# Designing a minibinder for a bacterial dehydratase

The target is a bacterial dehydratase.

Target sequence: MTLWFDDLTVGRAWSGASRTVTEADVDGFAELTWDRFPLHTSEEFAKRTAFGTRIAHGLLGLAFAHGLMWANTHELDDSVIAFIGIRDWKFLGPIYFGDTMRVEYEVVEQRRSTTKPDRGVIEFAVRVINQHGDVVQQGVKTMLIGSEKQ

Starting binder sequence: SMKTLFDFLDRFVKKYPNFSQQYYMILASADPKSPYLSRLTIVLLVRFFENMLKNDGDKLSPEDRKYAEDMLKKLKEYKKEVGDKPNARVKF

Predicted structure:
Amino acid sequence: MTLWFDDLTVGRAWSGASRTVTEADVDGFAELTWDRFPLHTSEEFAKRTAFGTRIAHGLLGLAFAHGLMWANTHELDDSVIAFIGIRDWKFLGPIYFGDTMRVEYEVVEQRRSTTKPDRGVIEFAVRVINQHGDVVQQGVKTMLIGSEKQ
Amino acid sequence: SMKTLFDFLDRFVKKYPNFSQQYYMILASADPKSPYLSRLTIVLLVRFFENMLKNDGDKLSPEDRKYAEDMLKKLKEYKKEVGDKPNARVKF
């Protein structure tokens, strides 16, 4: 069932499905983006860092968090007009190969457009959580969401 | 003290910049003015000190090595105390 702007009240929250991050995911991201920095690609290099082993790219964590949100309920498939931006995204901890990540997200702002009353801005606070319950990334996604046609 | 801990980490990272990324994650995940450490911060600190001593322990001054070894022991006790409880915190 589609959620429209008026359905997305402050405090409405979701838990998403989880995904295990693999070496193949990280290798693919490195090849796709050309971010081949050795922290993600060379175990010998990563052993000498404070992490002690390879970790996923921070941006891979963000990309997978978005995908997990989008695939969760499909309630926004027809109501999203635009993905406006991301703000205050923080990389609080690593994602190791084999870690399982999930997302939790909550509406923290609902602001109707004053010039186009058939839409408004919704901001989602997003938390990326590993298998130990640690919040390893967090930030805000800003979306333009349509009102239900009346 | 929390200040003493972060001053030590800052001095170490200036000398060994290959530890910088995890140091800045610790800064992002912790509040140096808070008396509490979260589970995530404790885990990050344990791994930091373990790899410091493993990779560079013999290069530390006797005072710095003793501080690092004592701190690692203390942090491991905190890690045992918090267990796998995701919202657990320990007063430092």
């Amino acid at each position: 069932m589609t959620l429209w702007f008026d359905d997305l009240t402050v405090g409405r929250a979701w838990s998403g499905a989880s995904r295990t991050v693999t070496e193949a995911d990280v290798d693919g991201f490195a090849e796709l983006t050309w971010d081949r920095f050795p922290l993600h690609t060379s175990e010998e290099f990563a052993k000498r860092t404070a992490f002690g082993t390879r970790i996923a790219h921070g941006l891979l964590g963000l990309a997978f968090a978005h995908g997990l949100m989008w695939a969760n309920t499909h309630e926004l498939d027809d109501s999203v007009i635009a993905f406006i931006g991301i703000r205050d995204w923080k990389f609080l901890g690593p994602i190791y190969f084999g870690d399982t990540m999930r997302v939790e997200y909550e509406v923290v702002e609902q602001r109707r457009s004053t010039t186009k009353p058939d839409r408004g801005v919704i901001e989602f606070a997003v938390r990326v959580i590993n298998q130990h319950g640690d919040v390893v990334q967090q930030g805000v996604k800003t979306m333009l969401i349509g009102s239900e046609k009346q | 003290s929390m200040k003493t801990l972060f001053d030590f980490l800052d001095r170490f990272v200036k000398k060994y910049p290959n530890f910088s990324q995890q140091y800045y994650m610790i800064l992002a995940s912790a509040d140096p003015k808070s008396p509490y450490l979260s589970r995530l911060t404790i885990v990050l600190l344990v791994r930091f000190f373990e790899n410091m001593l493993k990779n560079d322990g013999d290069k530390l001054s006797p005072e710095d090595r003793k501080y690092a070894e004592d701190m690692l022991k203390k942090l491991k006790e905190y890690k045992k105390e918090v267990g796998d409880k995701p919202n657990a915190r320990v007063k430092f």

Every structure here is a prediction, and every binding outcome is inferred from those structures rather than measured.

## 1. F19I

What F19I does, basically, is reduce predicted binding. In the parent, here the starting binder, Phe19 on helix 2 rests against the target's Ala50. With isoleucine, the binder has no reliable placement on the target. Both residues are hydrophobic, so the ring's reach or flat shape may be what matters.

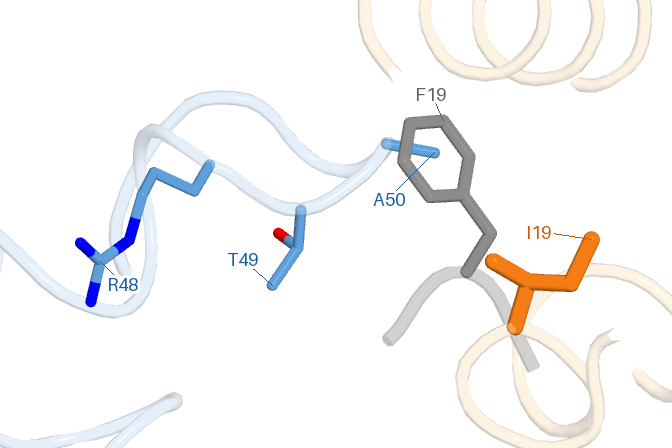
F19I beside target Arg48, Thr49 and Ala50, with the old side chain gray, the new one orange and target residues blue. These views use one predicted model apiece and draw its polar contacts as dashes; the text counts only contacts that most of the models share.

## 2. R39Q

For the R39Q variant, predicted binding deteriorates sharply. The parent's Arg39, on helix 3, lies against target His132 and forms a salt bridge with target Asp134. Glutamine is shorter and neutral, and the design no longer docks convincingly. The charge pair is probably an important anchor.

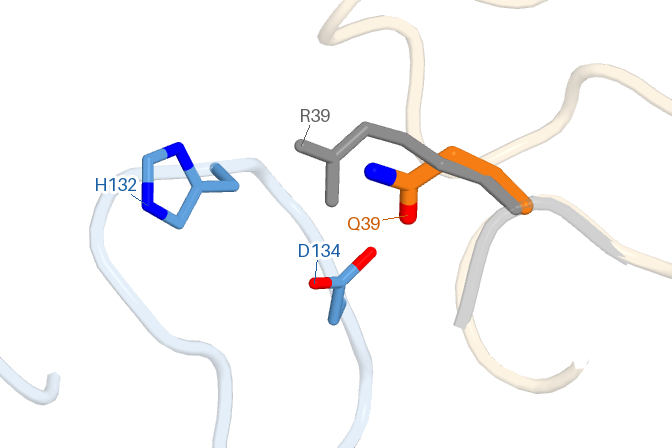
R39Q laid onto the parent's pose, near target His132 and Asp134.

## 3. Q21D and R47K

There is reason to expect that Q21D with R47K makes binding weaker. On helix 2, Asp21 meets target Phe51 as Gln21 did. On helix 3, Arg47 hydrogen-bonds to the backbone of that phenylalanine and leans on target Tyr96, whereas Lys47 only grazes them and target Ala50.

Lysine keeps the charge but lacks arginine's flat, branched hydrogen-bonding tip. That could explain the decline, although placing aspartate's charge beside an aromatic ring may also cost something.

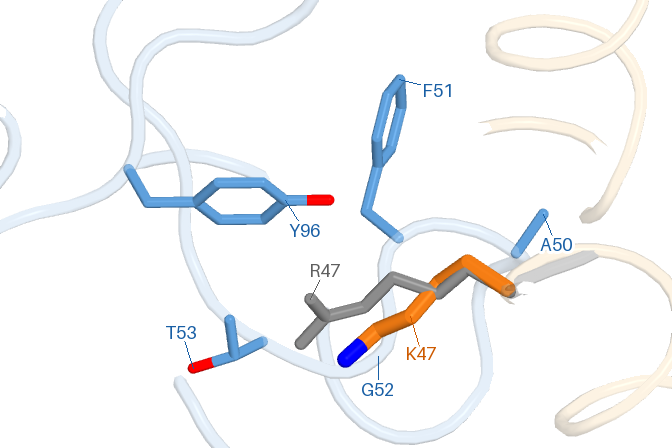
R47K among target Ala50, Phe51, Gly52, Thr53 and Tyr96.

## 4. Q22F and L44F

Together, Q22F and L44F cut predicted binding severely. The parent's Gln22, on helix 2, covers target Ala50 and Phe51 and hydrogen-bonds to the latter's backbone, while Leu44 on helix 3 meets target Pro94. The new design has no dependable bound arrangement. Two rigid rings may crowd these target loops, but neither swap can be blamed separately.

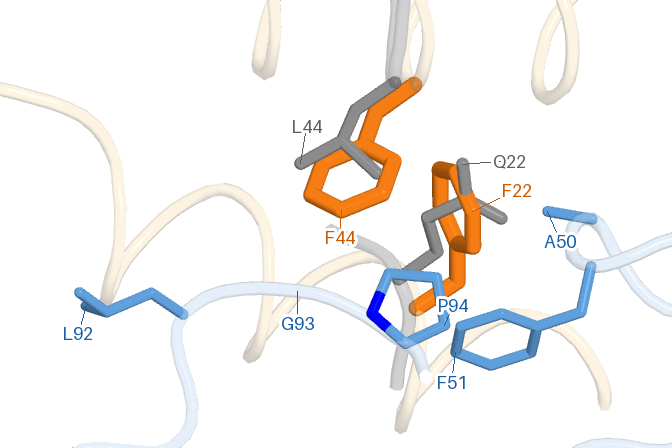
Q22F and L44F facing target Ala50, Phe51, Leu92, Gly93 and Pro94.

## 5. A28N and S29N

With A28N and S29N, binding to the target probably improves. Both positions lie on helix 2. Before and after, residue 28 just brushes target Phe91 and Leu92, and residue 29 brushes Leu92. Asparagine offers more reach and an amide suited to exposed backbone, but these contacts do not explain the gain. This design becomes the parent.

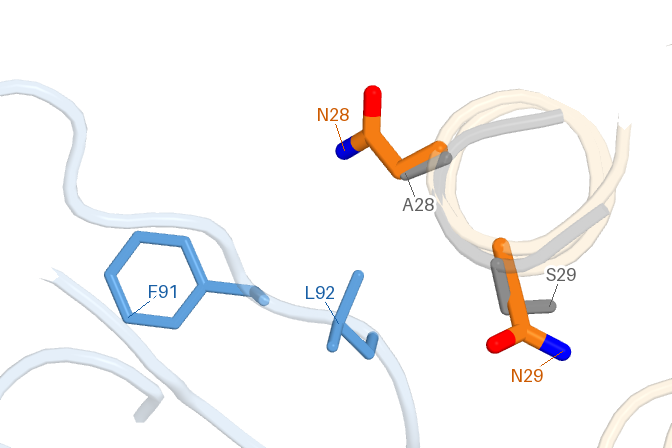
A28N and S29N next to target Phe91 and Leu92.

## 6. L40Y and P86F

The expectation is that L40Y with P86F makes binding much weaker. The parent's Leu40, on helix 3, nestles against target Leu92 and Asp134, and Pro86, in a binder loop, sits on target Gly133. With both swaps, the binder's placement becomes uncertain. Tyrosine may be too bulky for the leucine's space, and losing proline may loosen the loop.

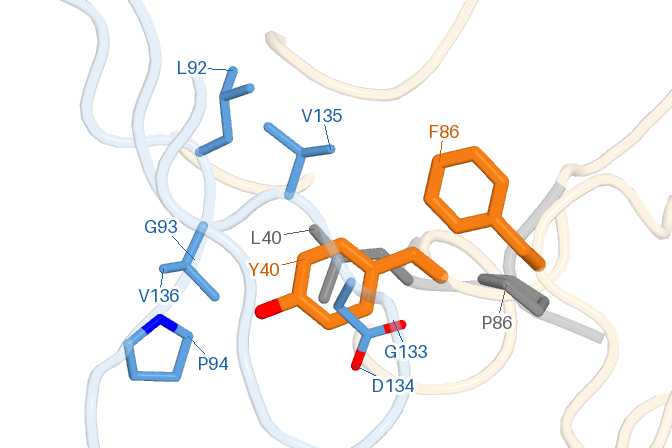
L40Y and P86F near target Leu92 to Pro94 and Gly133 to Val136.

## 7. Q21N and L40H

What Q21N and L40H do is greatly reduce predicted binding. In the parent, Gln21 touches target Phe51, and Leu40 touches target Leu92 and Asp134. The variant yields no trustworthy complex. Asparagine shortens the reach at 21, while histidine sets a polar ring against the target's leucine. A second setback involving position 40 suggests that leucine suits it, though both came with another swap.

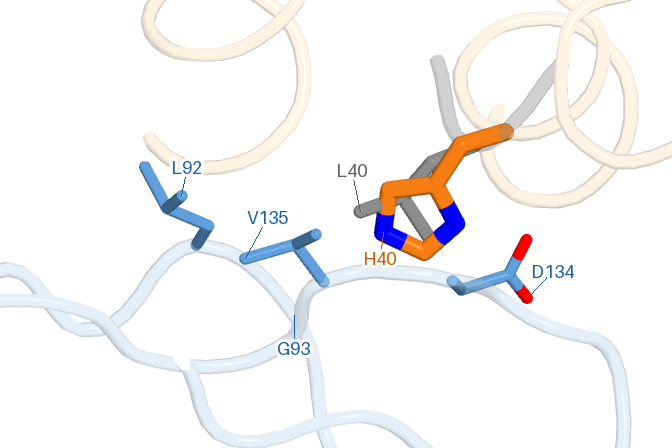
L40H beside target Leu92, Gly93, Asp134 and Val135.

## 8. F48Y and N51S

For the design with F48Y and N51S, both on helix 3, binding probably deteriorates. The parent's Phe48 presses on target Ala50, which Tyr48 hardly reaches. Ser51 still touches that alanine, but its hydrogen bond goes to the backbone of target Thr49, where Asn51 bonded to that of Ala50.

Binder Asn18 and Asn55 also lose their hydrogen bonds to the backbone of target Arg48 and Lys47, respectively. Small changes here seem to unsettle the fit along this whole stretch.

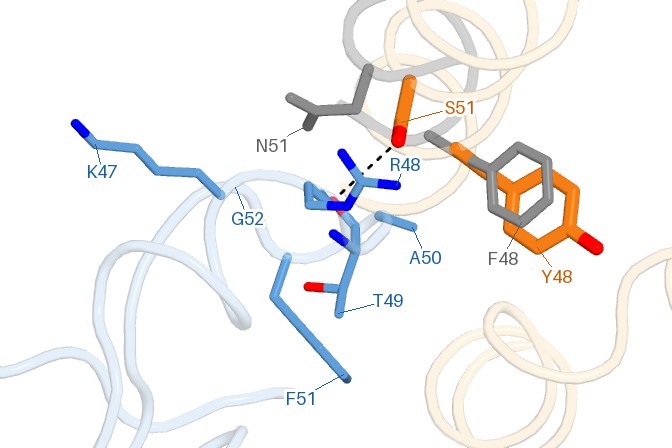
N51S and F48Y along the target segment from Lys47 to Gly52.

## 9. N29D and F48V

There is reason to expect far weaker binding from N29D with F48V. The parent's Asn29 skims target Leu92, and its Phe48 lies on target Ala50. After the swaps, no convincing binding mode remains. Valine may be too short to reach the alanine, and aspartate brings a charge close to a hydrophobic side chain. Either could be responsible.

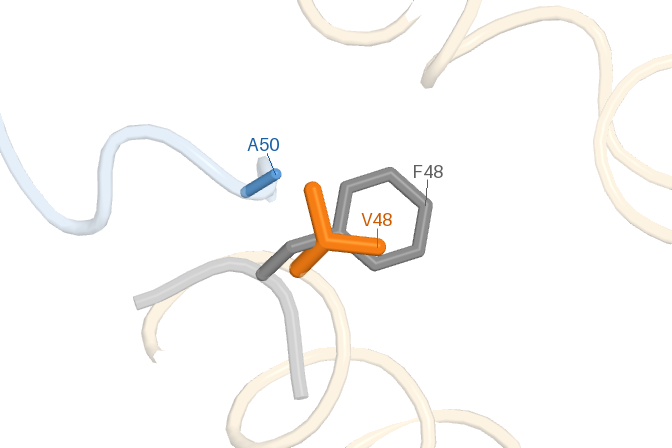
F48V opposite target Ala50.

## 10. N18L and L44N

The effect of N18L and L44N is to boost predicted binding. On helix 2, Asn18 hydrogen-bonds to the backbone of target Arg48, while Leu18 instead lies against that residue and target Phe45. Position 44 goes from a firm contact with target Pro94 to light ones with Leu92, Gly93 and Pro94. Binder Gln22 also loses its hydrogen bond to the backbone of target Phe51.

The new hydrophobic contact at 18 plausibly outweighs these losses, although the swaps are not tested apart. Both carry forward into the new parent.

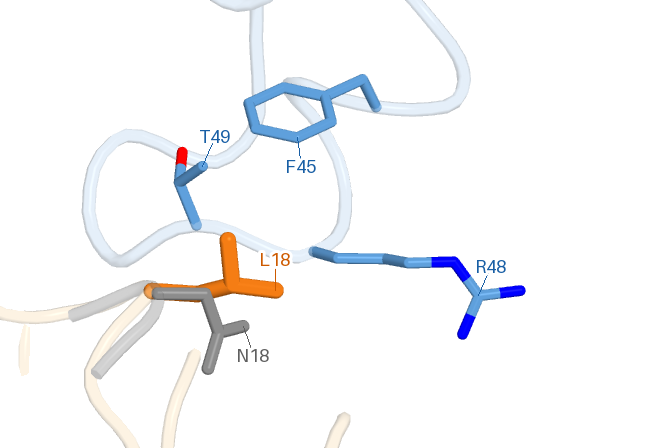
N18L against target Phe45, Arg48 and Thr49.

## 11. L40K and N55Y

With L40K and N55Y, predicted binding deteriorates steeply. The parent's Leu40 contacts target Leu92 and Asp134, and Asn55 on helix 3 hydrogen-bonds to the backbone of target Lys47. The variant finds no well-defined position on the target. Lysine might seem a natural partner for the aspartate, but it also puts a charge beside the target's leucine, and Tyr55 removes the amide that makes the backbone bond.

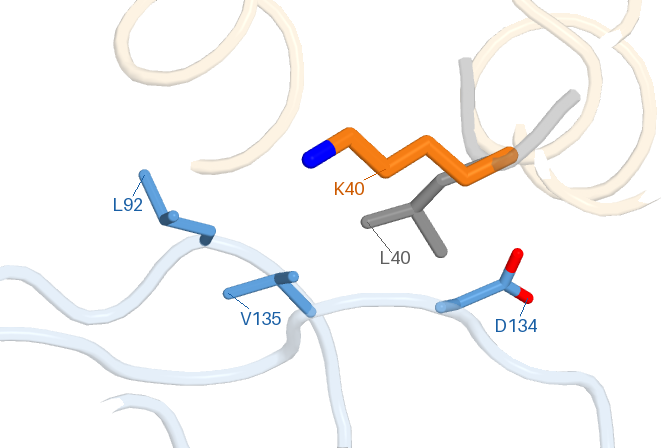
L40K near target Leu92, Asp134 and Val135.

## 12. M25L and F48I

M25L with F48I can be expected to make binding much weaker. The parent's Met25, on helix 2, spans target Phe51 and the loop from Phe91 to Pro94, while Phe48 covers target Ala50. The design does not dock reliably. Both swaps stay hydrophobic, so shape is the likelier problem: branched side chains may replace neither methionine's flexible reach nor phenylalanine's flat face.

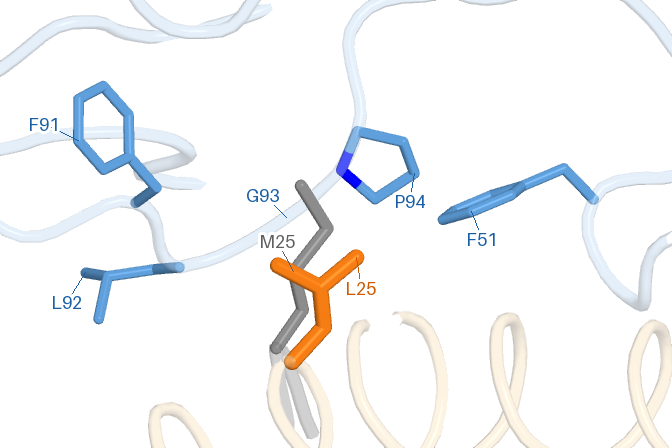
M25L between target Phe51 and the loop from Phe91 to Pro94.

## 13. Q22M

What Q22M does, basically, is boost predicted binding. Met22 lies against target Ala50 and Phe51, just as Gln22 does. In this parent the glutamine has already lost its backbone hydrogen bond, so a nonpolar chain of similar length probably suits these hydrophobic neighbors better than an amide. The swap is kept, and this design is now the parent.

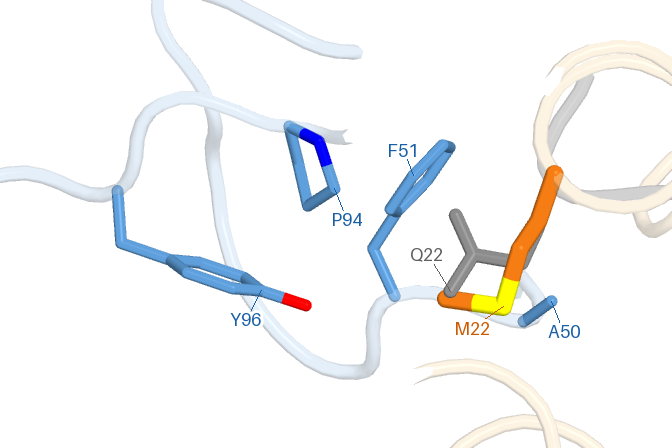
Q22M with target Ala50, Phe51, Pro94 and Tyr96.

## 14. M25A

For the M25A variant, binding to the target probably deteriorates. Binder Met25 reaches target Phe51, Phe91, Leu92, Gly93 and Pro94, but Ala25 retains only Leu92. With no other swap involved, this is good evidence that methionine helps, presumably by filling the space between the two target loops.

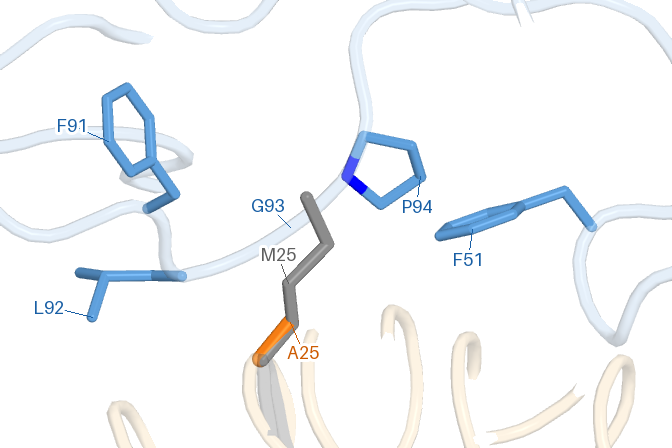
M25A facing target Phe51, Phe91, Leu92, Gly93 and Pro94.

## 15. M22W and P86V

There is reason to expect that M22W with P86V makes binding far weaker. Trp22 contacts target Ala50 and Phe51 like the methionine before it, but Val86 makes no lasting contact where Pro86 sat on target Gly133. Binder Asn51 also stops nestling against target Ala50. The large indole may displace its neighbors, the binder loop may shift without proline, or both.

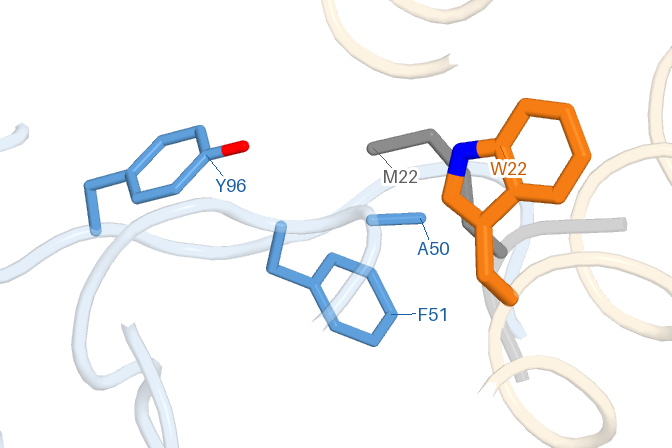
M22W beside target Ala50, Phe51 and Tyr96.

## The best design

Design 13 is the best overall, carrying N18L, Q22M, A28N, S29N and L44N. Its predicted binding is far better than the starting binder's, and its interface is modelled with confidence. In that model, binder Asn28 hydrogen-bonds to the backbone of target Phe91 and Asn29 rests on target Leu92, which may belatedly explain the gain in design 5.

Final binder sequence: SMKTLFDFLDRFVKKYPLFSQMYYMILNNADPKSPYLSRLTIVNLVRFFENMLKNDGDKLSPEDRKYAEDMLKKLKEYKKEVGDKPNARVKF

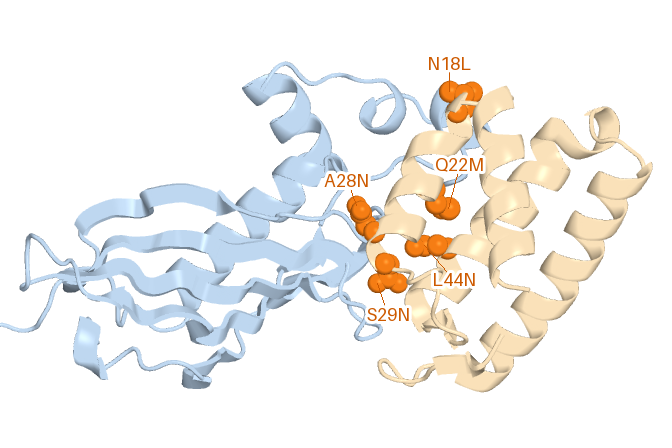
The final complex, with the target pale blue, the binder pale orange and side chains that differ from the start as orange spheres.

## What this target wants

The predictions favor well-fitted hydrophobic side chains on helix 2: phenylalanine at 19 against target Ala50, methionine at 22 over target Ala50 and Phe51, and methionine at 25 between target Phe51 and the Phe91 to Pro94 loop. They also favor arginine at 39, paired with target Asp134. Each of these choices is supported by a single swap.

Evidence for the rest comes from paired swaps. It favors binder Leu18 against target Phe45, Leu40 against target Leu92, Phe48 on target Ala50 and Pro86 on target Gly133. Exposed target backbone appears to suit hydrogen-bonding side chains, namely binder Arg47 and asparagines at 28, 51 and 55.

The predictions argue against removing the charge at 39, shrinking residue 25 or replacing the ring at 19 with isoleucine. More tentatively, they discourage aromatic bulk at 22 and 44, rings or a positive charge at 40, and substitutes for Phe48 or Pro86. Even conservative swaps often lower predicted binding here, so side-chain shape appears to matter as much as chemical class.